# Designing an antibody against a CdiI immunity protein domain-containing protein

The target, from *Allonocardiopsis opalescens*: MAQTAADDWRVDPWMPYRELLHVVEWFYNPDVARPDGPAALRRLVYAVEHRGAVSSRHDIPRFLAELRSALHDPGRVRPGALKDAAAYTDEDDAAFLVRVWCDIYPDRPCPLGG

The starting antibody Fv, numbered sequentially along each chain (H: heavy, L: light; target residues have no prefix): VH: EVQLQQSGPVLVKPGASVKISCKASGYDFTSHYIHWVRQSNGKSLEWIGRIFPGNDHTSYKHNFKDKASLTVDKSSSTAYMELHSLTSEDSAVYYCARKAPAYWGQGTTLTVSS VL: QAVVTQESALTTSPGETVTLTCRSSTGADAESQYFNWVQEKPDHLFTGLIAGTDDRVPGVPARFSGSLIGDKAALTITGAQTEDEAIYFCALYYNGLWVFGGGTKLTVL

Structure prediction before any mutation:
């Protein structure tokens, strides 16, 4: 059985949660992201949700759908992929995903907690 | 100022292993990748891999996955690369670097001679 | 597999403006911070010049600037100096990996 390593998610166009992984790489990975990456992601999400079409390399509606799904069941994301994409220091994938949600929606309750 | 100070030159026989160190100072060691790169005989640079000290996550170029092992010691702000099963083709100058801005160590010359 | 292409050699004169280019076979994104520029001088002295495509490393002379021109990264030296004679490498971030170009030897006559 062929097995894809965690860092192979970038080359598989059918990888589940692919947009989630690319967005967190772009906004959180220290080799890729600008210093204010999480704030930039929040502004992009706000623009997409409130201002209509926004020129972006990222499919924000798909990213948000995948984020909500992964928050509900983090085990559906390929093991190691989020850590590879984002280089997070949180305790685990679930903790990191909660932080991403809270960075985007600081005034909303977290789906996991509430 | 950012500084990366590498261990001294090494001469070994084929089949040996070596461990090269890279001591970082002048920045938050846990917040930036350390990259490892080599240059053989004045040729182009080869990227070997990277490690994120904040979570010990490693990524390697495919051809180095069995050749190199990257680790860090956070208490001493030191990154390490161990190279295994050395052959004369591994003779090169090995550099550690912090990605963007690109701060480079002074290099460690490895000579593998029968 | 990504291939990063640079001019093998360029010649300029003191005071001239010269532009070095770096192109990925994958068509790297123009809006990304995927290109770094590094200078190699004699005795393997490597100095980072440009990070994130256009962000000059602190302490690098203002005559060095980075930009994108179409799908290529560019390093421009405005008013080249004799001490700028060196080999210049670009590095591309591609699929979680860094890929170096072959380097451009700049001669300043």
């Amino acid at each position: 059985m062929a097995q894809t390593a965690a860092d192979d998610w970038r080359v598989d166009p059918w990888m589940p949660y692919r947009e989630l992984l690319h967005v967190v790489e772009w906004f959180y990975n220290p080799d890729v992201a600008r210093p204010d990456g999480p704030a930039a992601l929040r502004r992009l999400v706000y623009a997409v949700e409130h201002r209509g079409a926004v020129s972006s390399r990222h499919d924000i509606p798909r990213f948000l759908a995948e984020l909500r799904s992964a928050l509900h069941d983090p085990g559906r994301v390929r093991p190691g992929a989020l850590k590879d994409a984002a280089a997070y220091t949180d305790e685990d994938d679930a903790a990191f995903l909660v932080r991403v949600w809270c960075d985007i929606y600081p005034d909303r309750p977290c789906p996991l907690g509430g | 100022e950012v500084q990366l100070q590498q261990s001294g030159p090494v001469l070994v026989k084929p089949g040996a292993s070596v461990k090269i160190s890279c001591k970082a100072s002048g920045y938050d060691f846990t917040s930036h990748y350390i990259h490892w790169v080599r240059q053989s005989n004045g040729k182009s640079l080869e990227w070997i891999g990277r490690i994120f000290p904040g979570n010990d996550h490693t990524s390697y170029k495919h051809n180095f996955k069995d050749k190199a092992s990257l680790t860090v010691d956070k208490s001493s702000s030191t990154a390490y690369m161990e190279l295994h099963s050395l052959t004369s083709e591994d003779s090169a100058v090995y550099y550690c670097a912090r990605k963007a801005p690109a701060y480079w160590g002074q290099g460690t010359t490895l000579t593998v001679s029968s | 597999q990504a291939v990063v292409t640079q001019e093998s050699a360029l010649t300029t004169s003191p005071g001239e403006t010269v532009t070095l280019t770096c192109r990925s076979s994958t068509g790297a994104d123009a809006e990304s911070q995927y290109f770094n520029w590094v200078q190699e001088k004699p005795d393997h002295l490597f100095t980072g010049l440009i990070a994130g495509t256009d962000d000059r490393v602190p302490g690098v002379p203002a005559r060095f600037s980075g930009s994108l021109i179409g799908d290529k990264a560019a390093l421009t030296i405005t008013g080249a100096q004799t001490e700028d004679e060196a080999i210049y490498f670009c590095a591309l971030y591609y699929n979680g990996l860094w890929v170096f170009g072959g380097g451009t030897k700049l001669t300043v006559l």

Every structure and binding effect described here is computed, not measured.

## H:Tyr33→Arg / L:Asp29→Leu / L:Tyr93→Arg

H:Tyr33 in CDR-H1 hydrogen-bonds to Asn29 and lies against Pro30, Asp31 and Ala87. L:Tyr93 in CDR-L3 bonds to Glu25 and touches Val32, while L:Asp29 has no steady partner. Can arginines stand in for tyrosines near these acids?

The calculation strongly disfavors this variant and finds no reliable pose. Arginine offers charge but may be a poor substitute for a fitted ring.

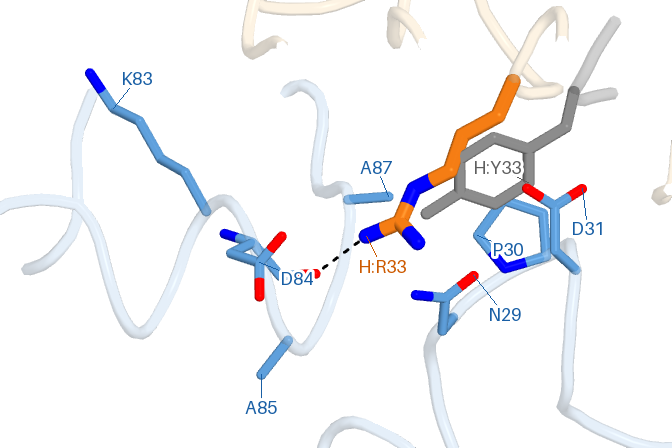
H:Tyr33→Arg near Asn29, Pro30 and Asp31, with the old side chain gray, the new one orange and target residues blue. The close-ups each come from a single predicted structure, whose polar contacts are dashed; the text counts only contacts that most of the models share.

## H:Asn55→Ser / H:Ser59→His / L:Tyr34→Phe

In CDR-H2, H:Asn55 touches Lys83 and bonds to the Tyr88 backbone, and H:Ser59 bonds to Asp84. L:Tyr34 in CDR-L1 rests on Trp26. How do modest substitutions fare here?

The predicted effect is strongly negative, with no dependable placement. Serine may be too short to reach Tyr88, and histidine too bulky beside Asp84.

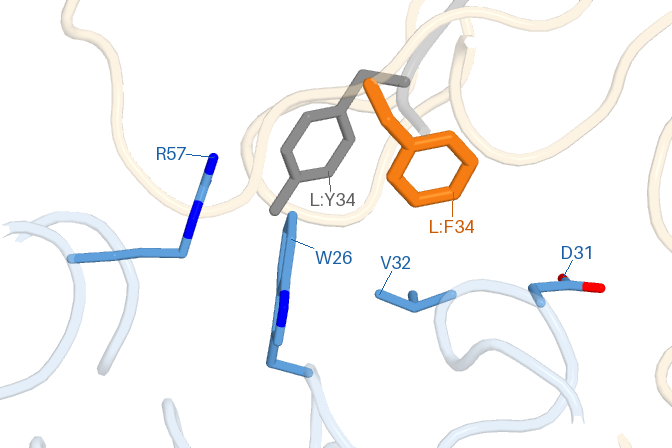
L:Tyr34→Phe near Trp26, Asp31 and Val32.

## H:Ser31→Lys / H:Tyr33→Asn / L:Asn95→Arg

H:Ser31 in CDR-H1 grazes Pro30, H:Tyr33 covers the loop around it, and L:Asn95 in CDR-L3 touches Arg10. What comes of shrinking the tyrosine and adding positive charges?

This variant is predicted to boost binding and becomes the parent sequence. H:Lys31 reaches Thr89, H:Asn33 hydrogen-bonds to Asp31, and L:Arg95 lies against Arg10 despite their like charges. H:Arg50 moves its salt bridge from Asp31 to Asp84, and H:Phe52 trades Pro30 for Thr89. This rearrangement may help, though no mutation can be credited alone.

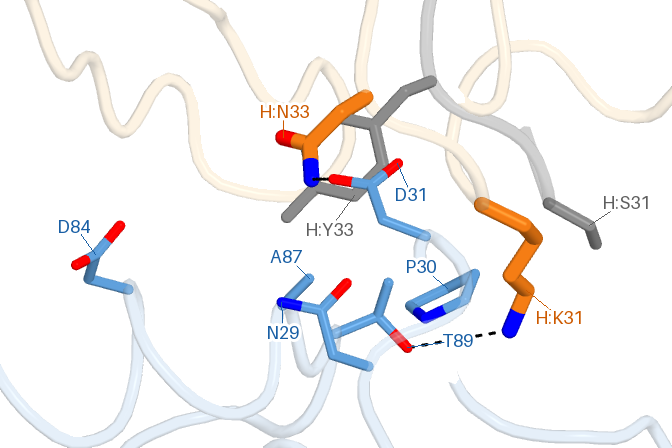
H:Tyr33→Asn and H:Ser31→Lys near Pro30, Asp31 and Thr89.

## H:His35→Gln / H:His57→Leu / L:Arg95→Gln

H:His35 in CDR-H1 bonds to and presses on Asp31, H:His57 in CDR-H2 touches Gly80 and Asp84, and L:Arg95 meets Arg10. Are these side chains replaceable?

Predicted binding falls sharply. H:Gln35 keeps the hydrogen bond without the packing, H:Leu57 retains only Asp84, and L:Gln95 merely brushes the target. H:Asn55 also loses its Tyr88 bond, suggesting a generally looser fit.

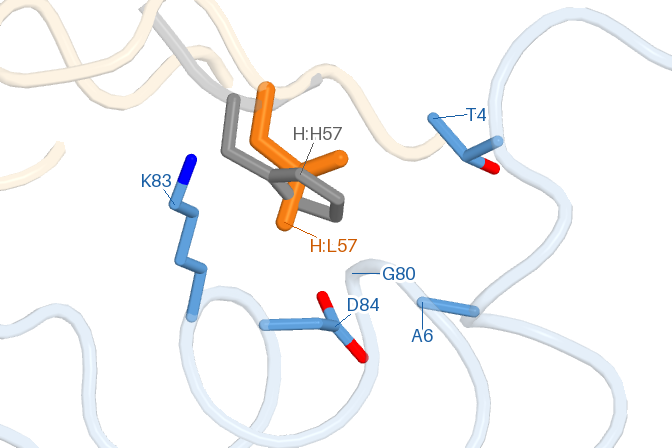
H:His57→Leu near Gly80, Lys83 and Asp84.

## H:Phe52→Trp / H:Asn55→Thr / L:Tyr34→Asp

H:Phe52 in CDR-H2 sits on Ala87, Tyr88 and Thr89, beside H:Asn55 and its backbone bond. L:Tyr34 covers Trp26 and Val32. What if one ring grows and another disappears?

The variant is heavily disfavored, and the calculation settles on no trustworthy pose. Tryptophan may crowd the loop, while aspartate probably suits the hydrophobic Trp26 patch poorly.

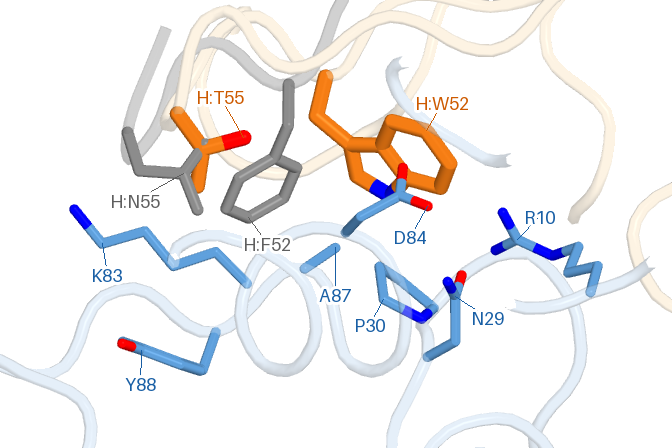
H:Phe52→Trp and H:Asn55→Thr near Lys83, Ala87 and Tyr88.

## L:Glu31→Gln / L:Asp55→Lys / L:Gly96→Arg

L:Glu31 in CDR-L1 has no steady contact, L:Asp55 in CDR-L2 forms a salt bridge with Arg34, and L:Gly96 in CDR-L3 skims Arg10 and Glu25. How does a more positive light chain fare?

It is predicted to diminish binding greatly, and the pose shifts. L:Gln31 gains a backbone hydrogen bond with Arg57, and L:Arg96 pairs with Asp84. However, L:Arg96 also approaches Arg10 and L:Lys55 faces Arg34, so repulsion may outweigh the gains.

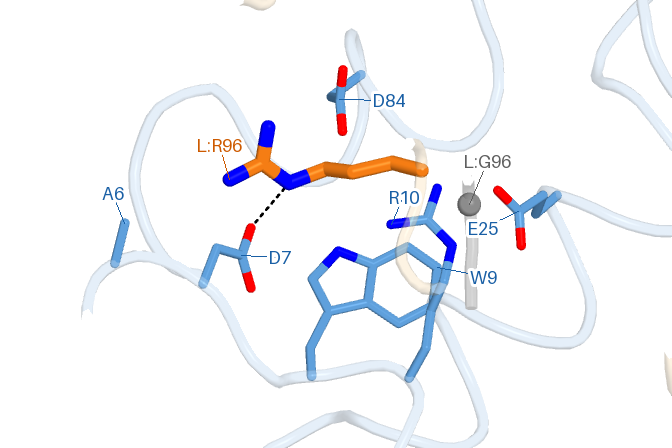
L:Gly96→Arg near Arg10, Glu25 and Asp84.

## H:Arg50→Phe / H:Phe52→Val / H:His57→Arg

Within CDR-H2, H:Arg50 pairs with Asp84 but lies near Arg10. H:Phe52 covers Ala87 through Thr89, and H:His57 touches Gly80 and Asp84. Can the positive charge move along the loop?

The calculation strongly disfavors the move and cannot place the antibody with confidence. Giving up both the salt bridge and the ring at H:52 probably removes too much support.

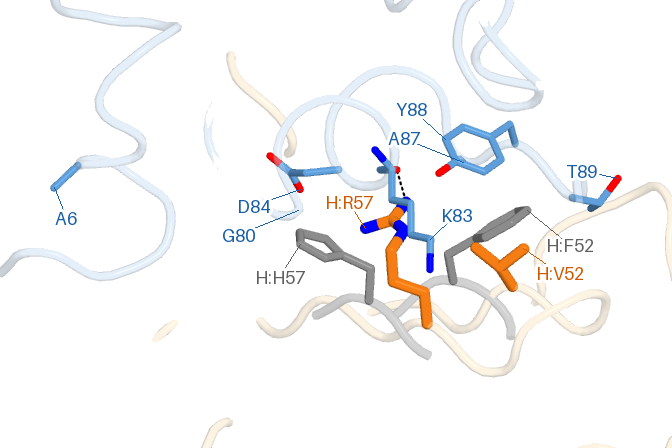
H:His57→Arg and H:Phe52→Val near Asp84, Ala87 and Tyr88.

## H:Thr30→Ser / H:Lys99→Leu / L:Ser32→Phe

H:Thr30 grazes Thr89, H:Lys99 in CDR-H3 leans on Asp31, and L:Ser32 in CDR-L1 brushes Trp26. What does extra hydrophobic surface do?

The predicted effect is about neutral, so the parent sequence stays. L:Phe32 nestles against His22, Trp26 and His58, while H:Leu99 loses steady contact and H:Ala100 meets Asp31 instead. Gains and losses may cancel.

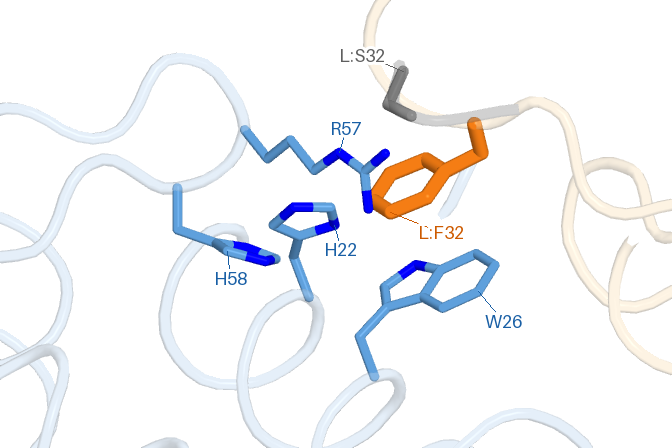
L:Ser32→Phe near His22, Trp26 and His58.

## H:Lys31→Met / H:His57→Thr / L:Ser32→Trp

H:Lys31 rests on Thr89, H:His57 on Gly80 and Asp84, and L:Ser32 just reaches Trp26. What happens when a still larger ring accompanies these heavy-chain mutations?

Binding is predicted to diminish markedly. L:Trp32 packs only on His22, H:Met31 makes glancing contact, and H:Thr57 turns to Lys83. H:Ser59 loses its bond to Asp84, so a weaker hold on that acid is a plausible cause.

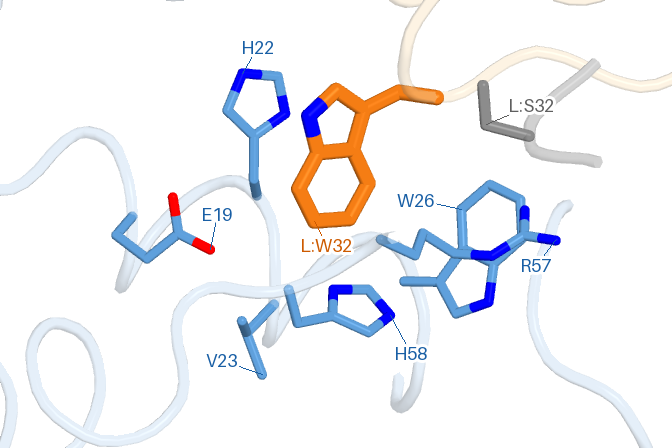
L:Ser32→Trp near His22 and Trp26, with the old binder laid onto the new pose.

## H:His32→Asp / H:Asn33→Tyr / L:Ser32→Asp

H:His32 in CDR-H1 skims Pro30, H:Asn33 bonds to Asp31, and L:Ser32 grazes Trp26. How does the original tyrosine do alongside two new acids?

The calculation sees little difference, and the parent sequence is kept. H:Tyr33 regains its old contacts, H:Arg50 returns from Asp84 to Asp31, and L:Asp32 forms a salt bridge with Arg57. Both arrangements around H:33 appear workable.

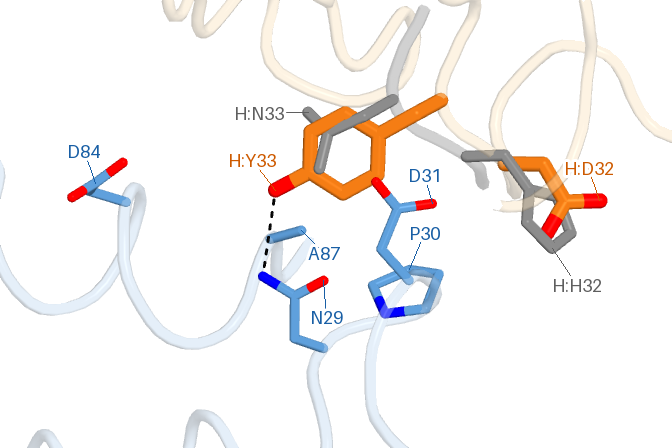
H:Asn33→Tyr and H:His32→Asp near Asn29, Pro30 and Asp31.

## H:Ala100→Gly / L:Asp29→Glu / L:Val57→Leu

H:Ala100 in CDR-H3, L:Asp29 in CDR-L1 and L:Val57 in CDR-L2 all lack steady target contacts. Do conservative mutations at such positions matter?

The predicted effect is positive, and this variant becomes the parent sequence. H:Gly100 only brushes Asp31, and the other two still have no steady partner. The contacts do not explain the gain.

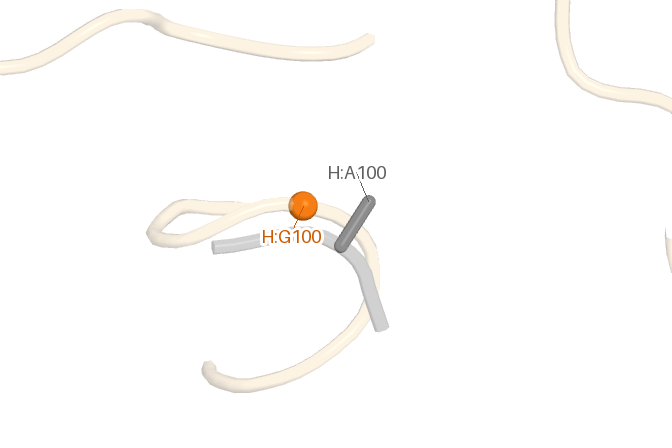
H:Ala100→Gly, with no target residue close enough to be drawn.

## H:Thr58→Ser / L:Asp54→Thr / L:Gly96→Arg

H:Thr58 in CDR-H2 and L:Asp54 in CDR-L2 make no lasting contact, while L:Gly96 skims Arg10 and Glu25. How does this arginine behave in different company?

Predicted binding is essentially unchanged, and the parent sequence stands. L:Arg96 lies against Trp9 and Arg10, while the heavy chain loses some packing on Lys83, Tyr88 and Thr89. The earlier large loss with L:Arg96 therefore probably depended on its accompanying mutations.

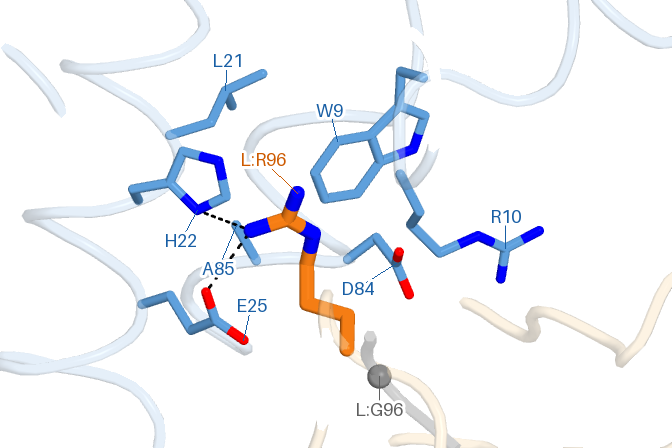
L:Gly96→Arg near Trp9, Arg10 and Glu25.

## H:Lys31→His / H:Phe52→Glu / L:Tyr34→Ser

H:Lys31 touches Thr89, and H:Phe52 covers Ala87 through Thr89. L:Tyr34 packs on Trp26 and Val32 and now bonds to the Asp31 backbone. Can polar side chains take over from the rings?

This variant is strongly disfavored, with no credible pose. Neither glutamate nor serine is likely to replace a broad aromatic face.

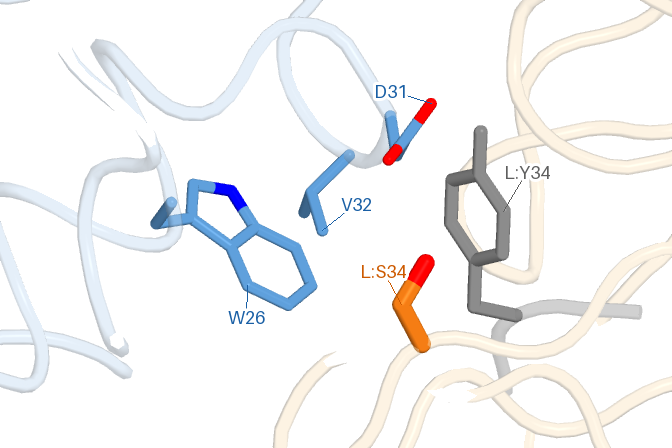
L:Tyr34→Ser near Trp26, Asp31 and Val32.

## H:Phe52→Asn / H:Ser59→Asp / L:Tyr34→Phe

H:Phe52 lies on the Tyr88 loop, H:Ser59 bonds to Asp84, and L:Tyr34 both packs and bonds. What if the light chain keeps its ring this time?

The predicted effect is large and negative, and the pose moves. L:Phe34 still covers Trp26 and Val32 but loses the backbone bond. H:Asn52 hardly reaches Thr89, H:Asp59 disengages, and H:Arg50 loses its salt bridge. The new acid is probably repelled by Asp84.

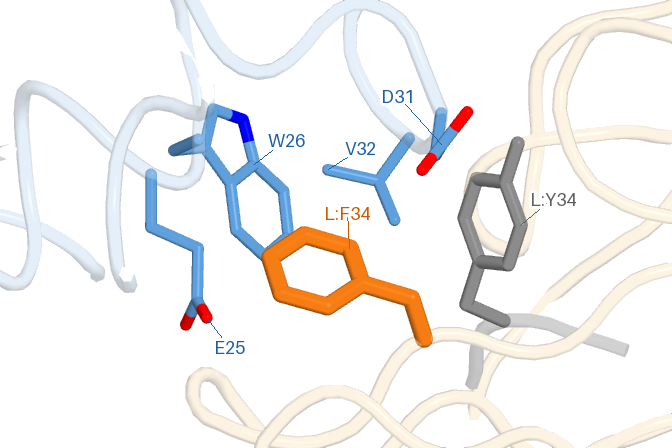
L:Tyr34→Phe near Glu25, Trp26 and Val32.

## H:Lys31→Asp / H:Asn33→Tyr / L:Arg95→Asn

H:Lys31 touches Thr89, H:Asn33 bonds to Asp31, and L:Arg95 lies along Arg10 and Val11. What follows from restoring two starting residues and reversing a charge?

The variant is predicted to diminish binding, with a shifted pose. H:Tyr33 recovers its contacts and H:Arg50 returns to Asp31, but H:Asp31 loses Thr89 and L:Asn95 loses Val11. Since the tyrosine was tolerated before, the two shorter, no longer positive side chains are likelier causes.

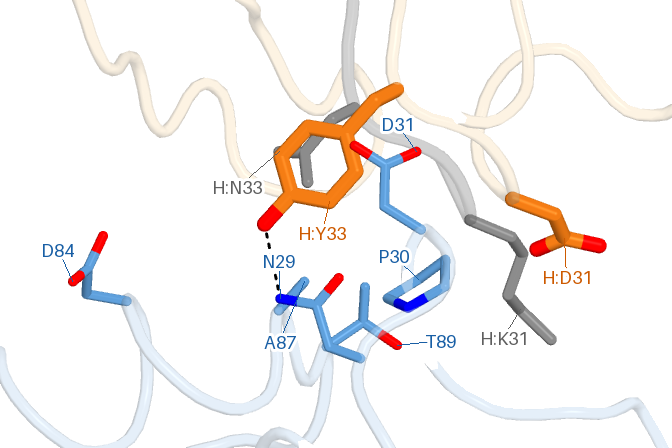
H:Asn33→Tyr and H:Lys31→Asp near Pro30, Asp31 and Thr89.

## H:Lys31→Leu / H:Arg50→Tyr / H:Phe52→Asn

H:Lys31 meets Thr89, H:Arg50 pairs with Asp84, and H:Phe52 covers Ala87 through Thr89. Can hydrogen bonds replace a salt bridge and ring packing?

Predicted binding drops steeply as the pose shifts. H:Tyr50 bonds to Asp84 and H:Asn52 to the Ala87 and Tyr88 backbone, but H:Leu31 makes little contact and H:Ser59 releases Asp84. The new bonds apparently cannot repay the losses.

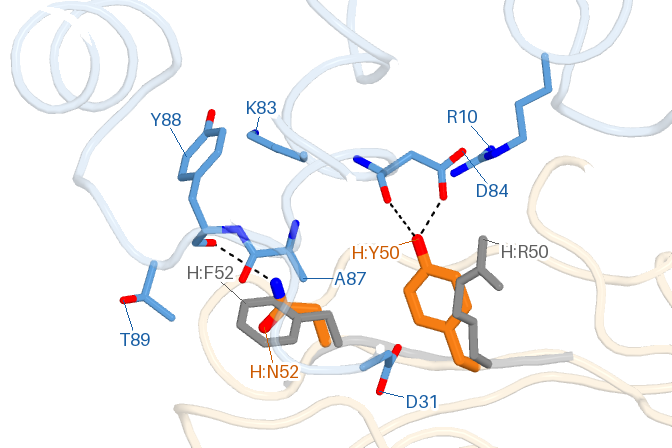
H:Phe52→Asn and H:Arg50→Tyr near Asp84, Ala87 and Tyr88.

## What this target wants

The best design carries H:Ser31→Lys / H:Tyr33→Asn / H:Ala100→Gly / L:Asp29→Glu / L:Val57→Leu / L:Asn95→Arg. The calculation favors it over the start, with moderate confidence in its interface.

Its sequence: VH: EVQLQQSGPVLVKPGASVKISCKASGYDFTKHNIHWVRQSNGKSLEWIGRIFPGNDHTSYKHNFKDKASLTVDKSSSTAYMELHSLTSEDSAVYYCARKGPAYWGQGTTLTVSS VL: QAVVTQESALTTSPGETVTLTCRSSTGAEAESQYFNWVQEKPDHLFTGLIAGTDDRLPGVPARFSGSLIGDKAALTITGAQTEDEAIYFCALYYRGLWVFGGGTKLTVL

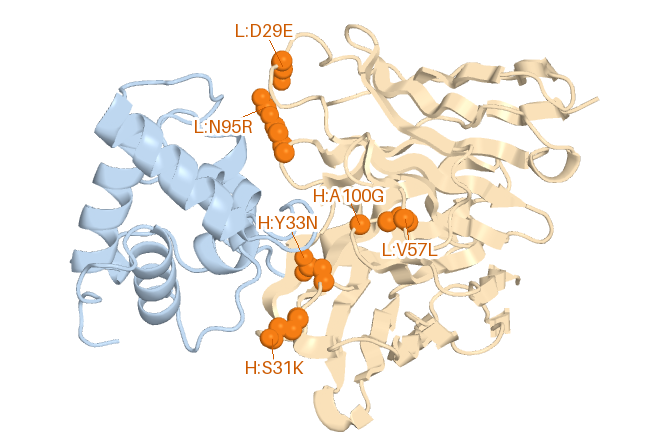
The whole final complex, with the target pale blue, the binder pale orange and side chains that differ from the start as orange spheres.

Because mutations always came in groups, preferences at single positions are inferences. The predictions favor hydrogen-bond donors facing the target's acids: H:Asn33 and H:His35 at Asp31, and H:Arg50 and H:Ser59 at Asp84, with H:His57 packed alongside and H:Asn55 bonding to the Tyr88 backbone. They favor aromatic rings at H:Phe52 on Ala87 through Thr89, and at L:Tyr34 and L:Tyr93 on Trp26 and Val32. Long, positive side chains appear to suit H:31 and L:95, while H:33 also accepts tyrosine and L:32 tolerates phenylalanine or aspartate.

The predictions argue against replacing those three rings, disturbing the residues around Asp84, especially with an acid at H:59, and turning a positive charge toward Arg34.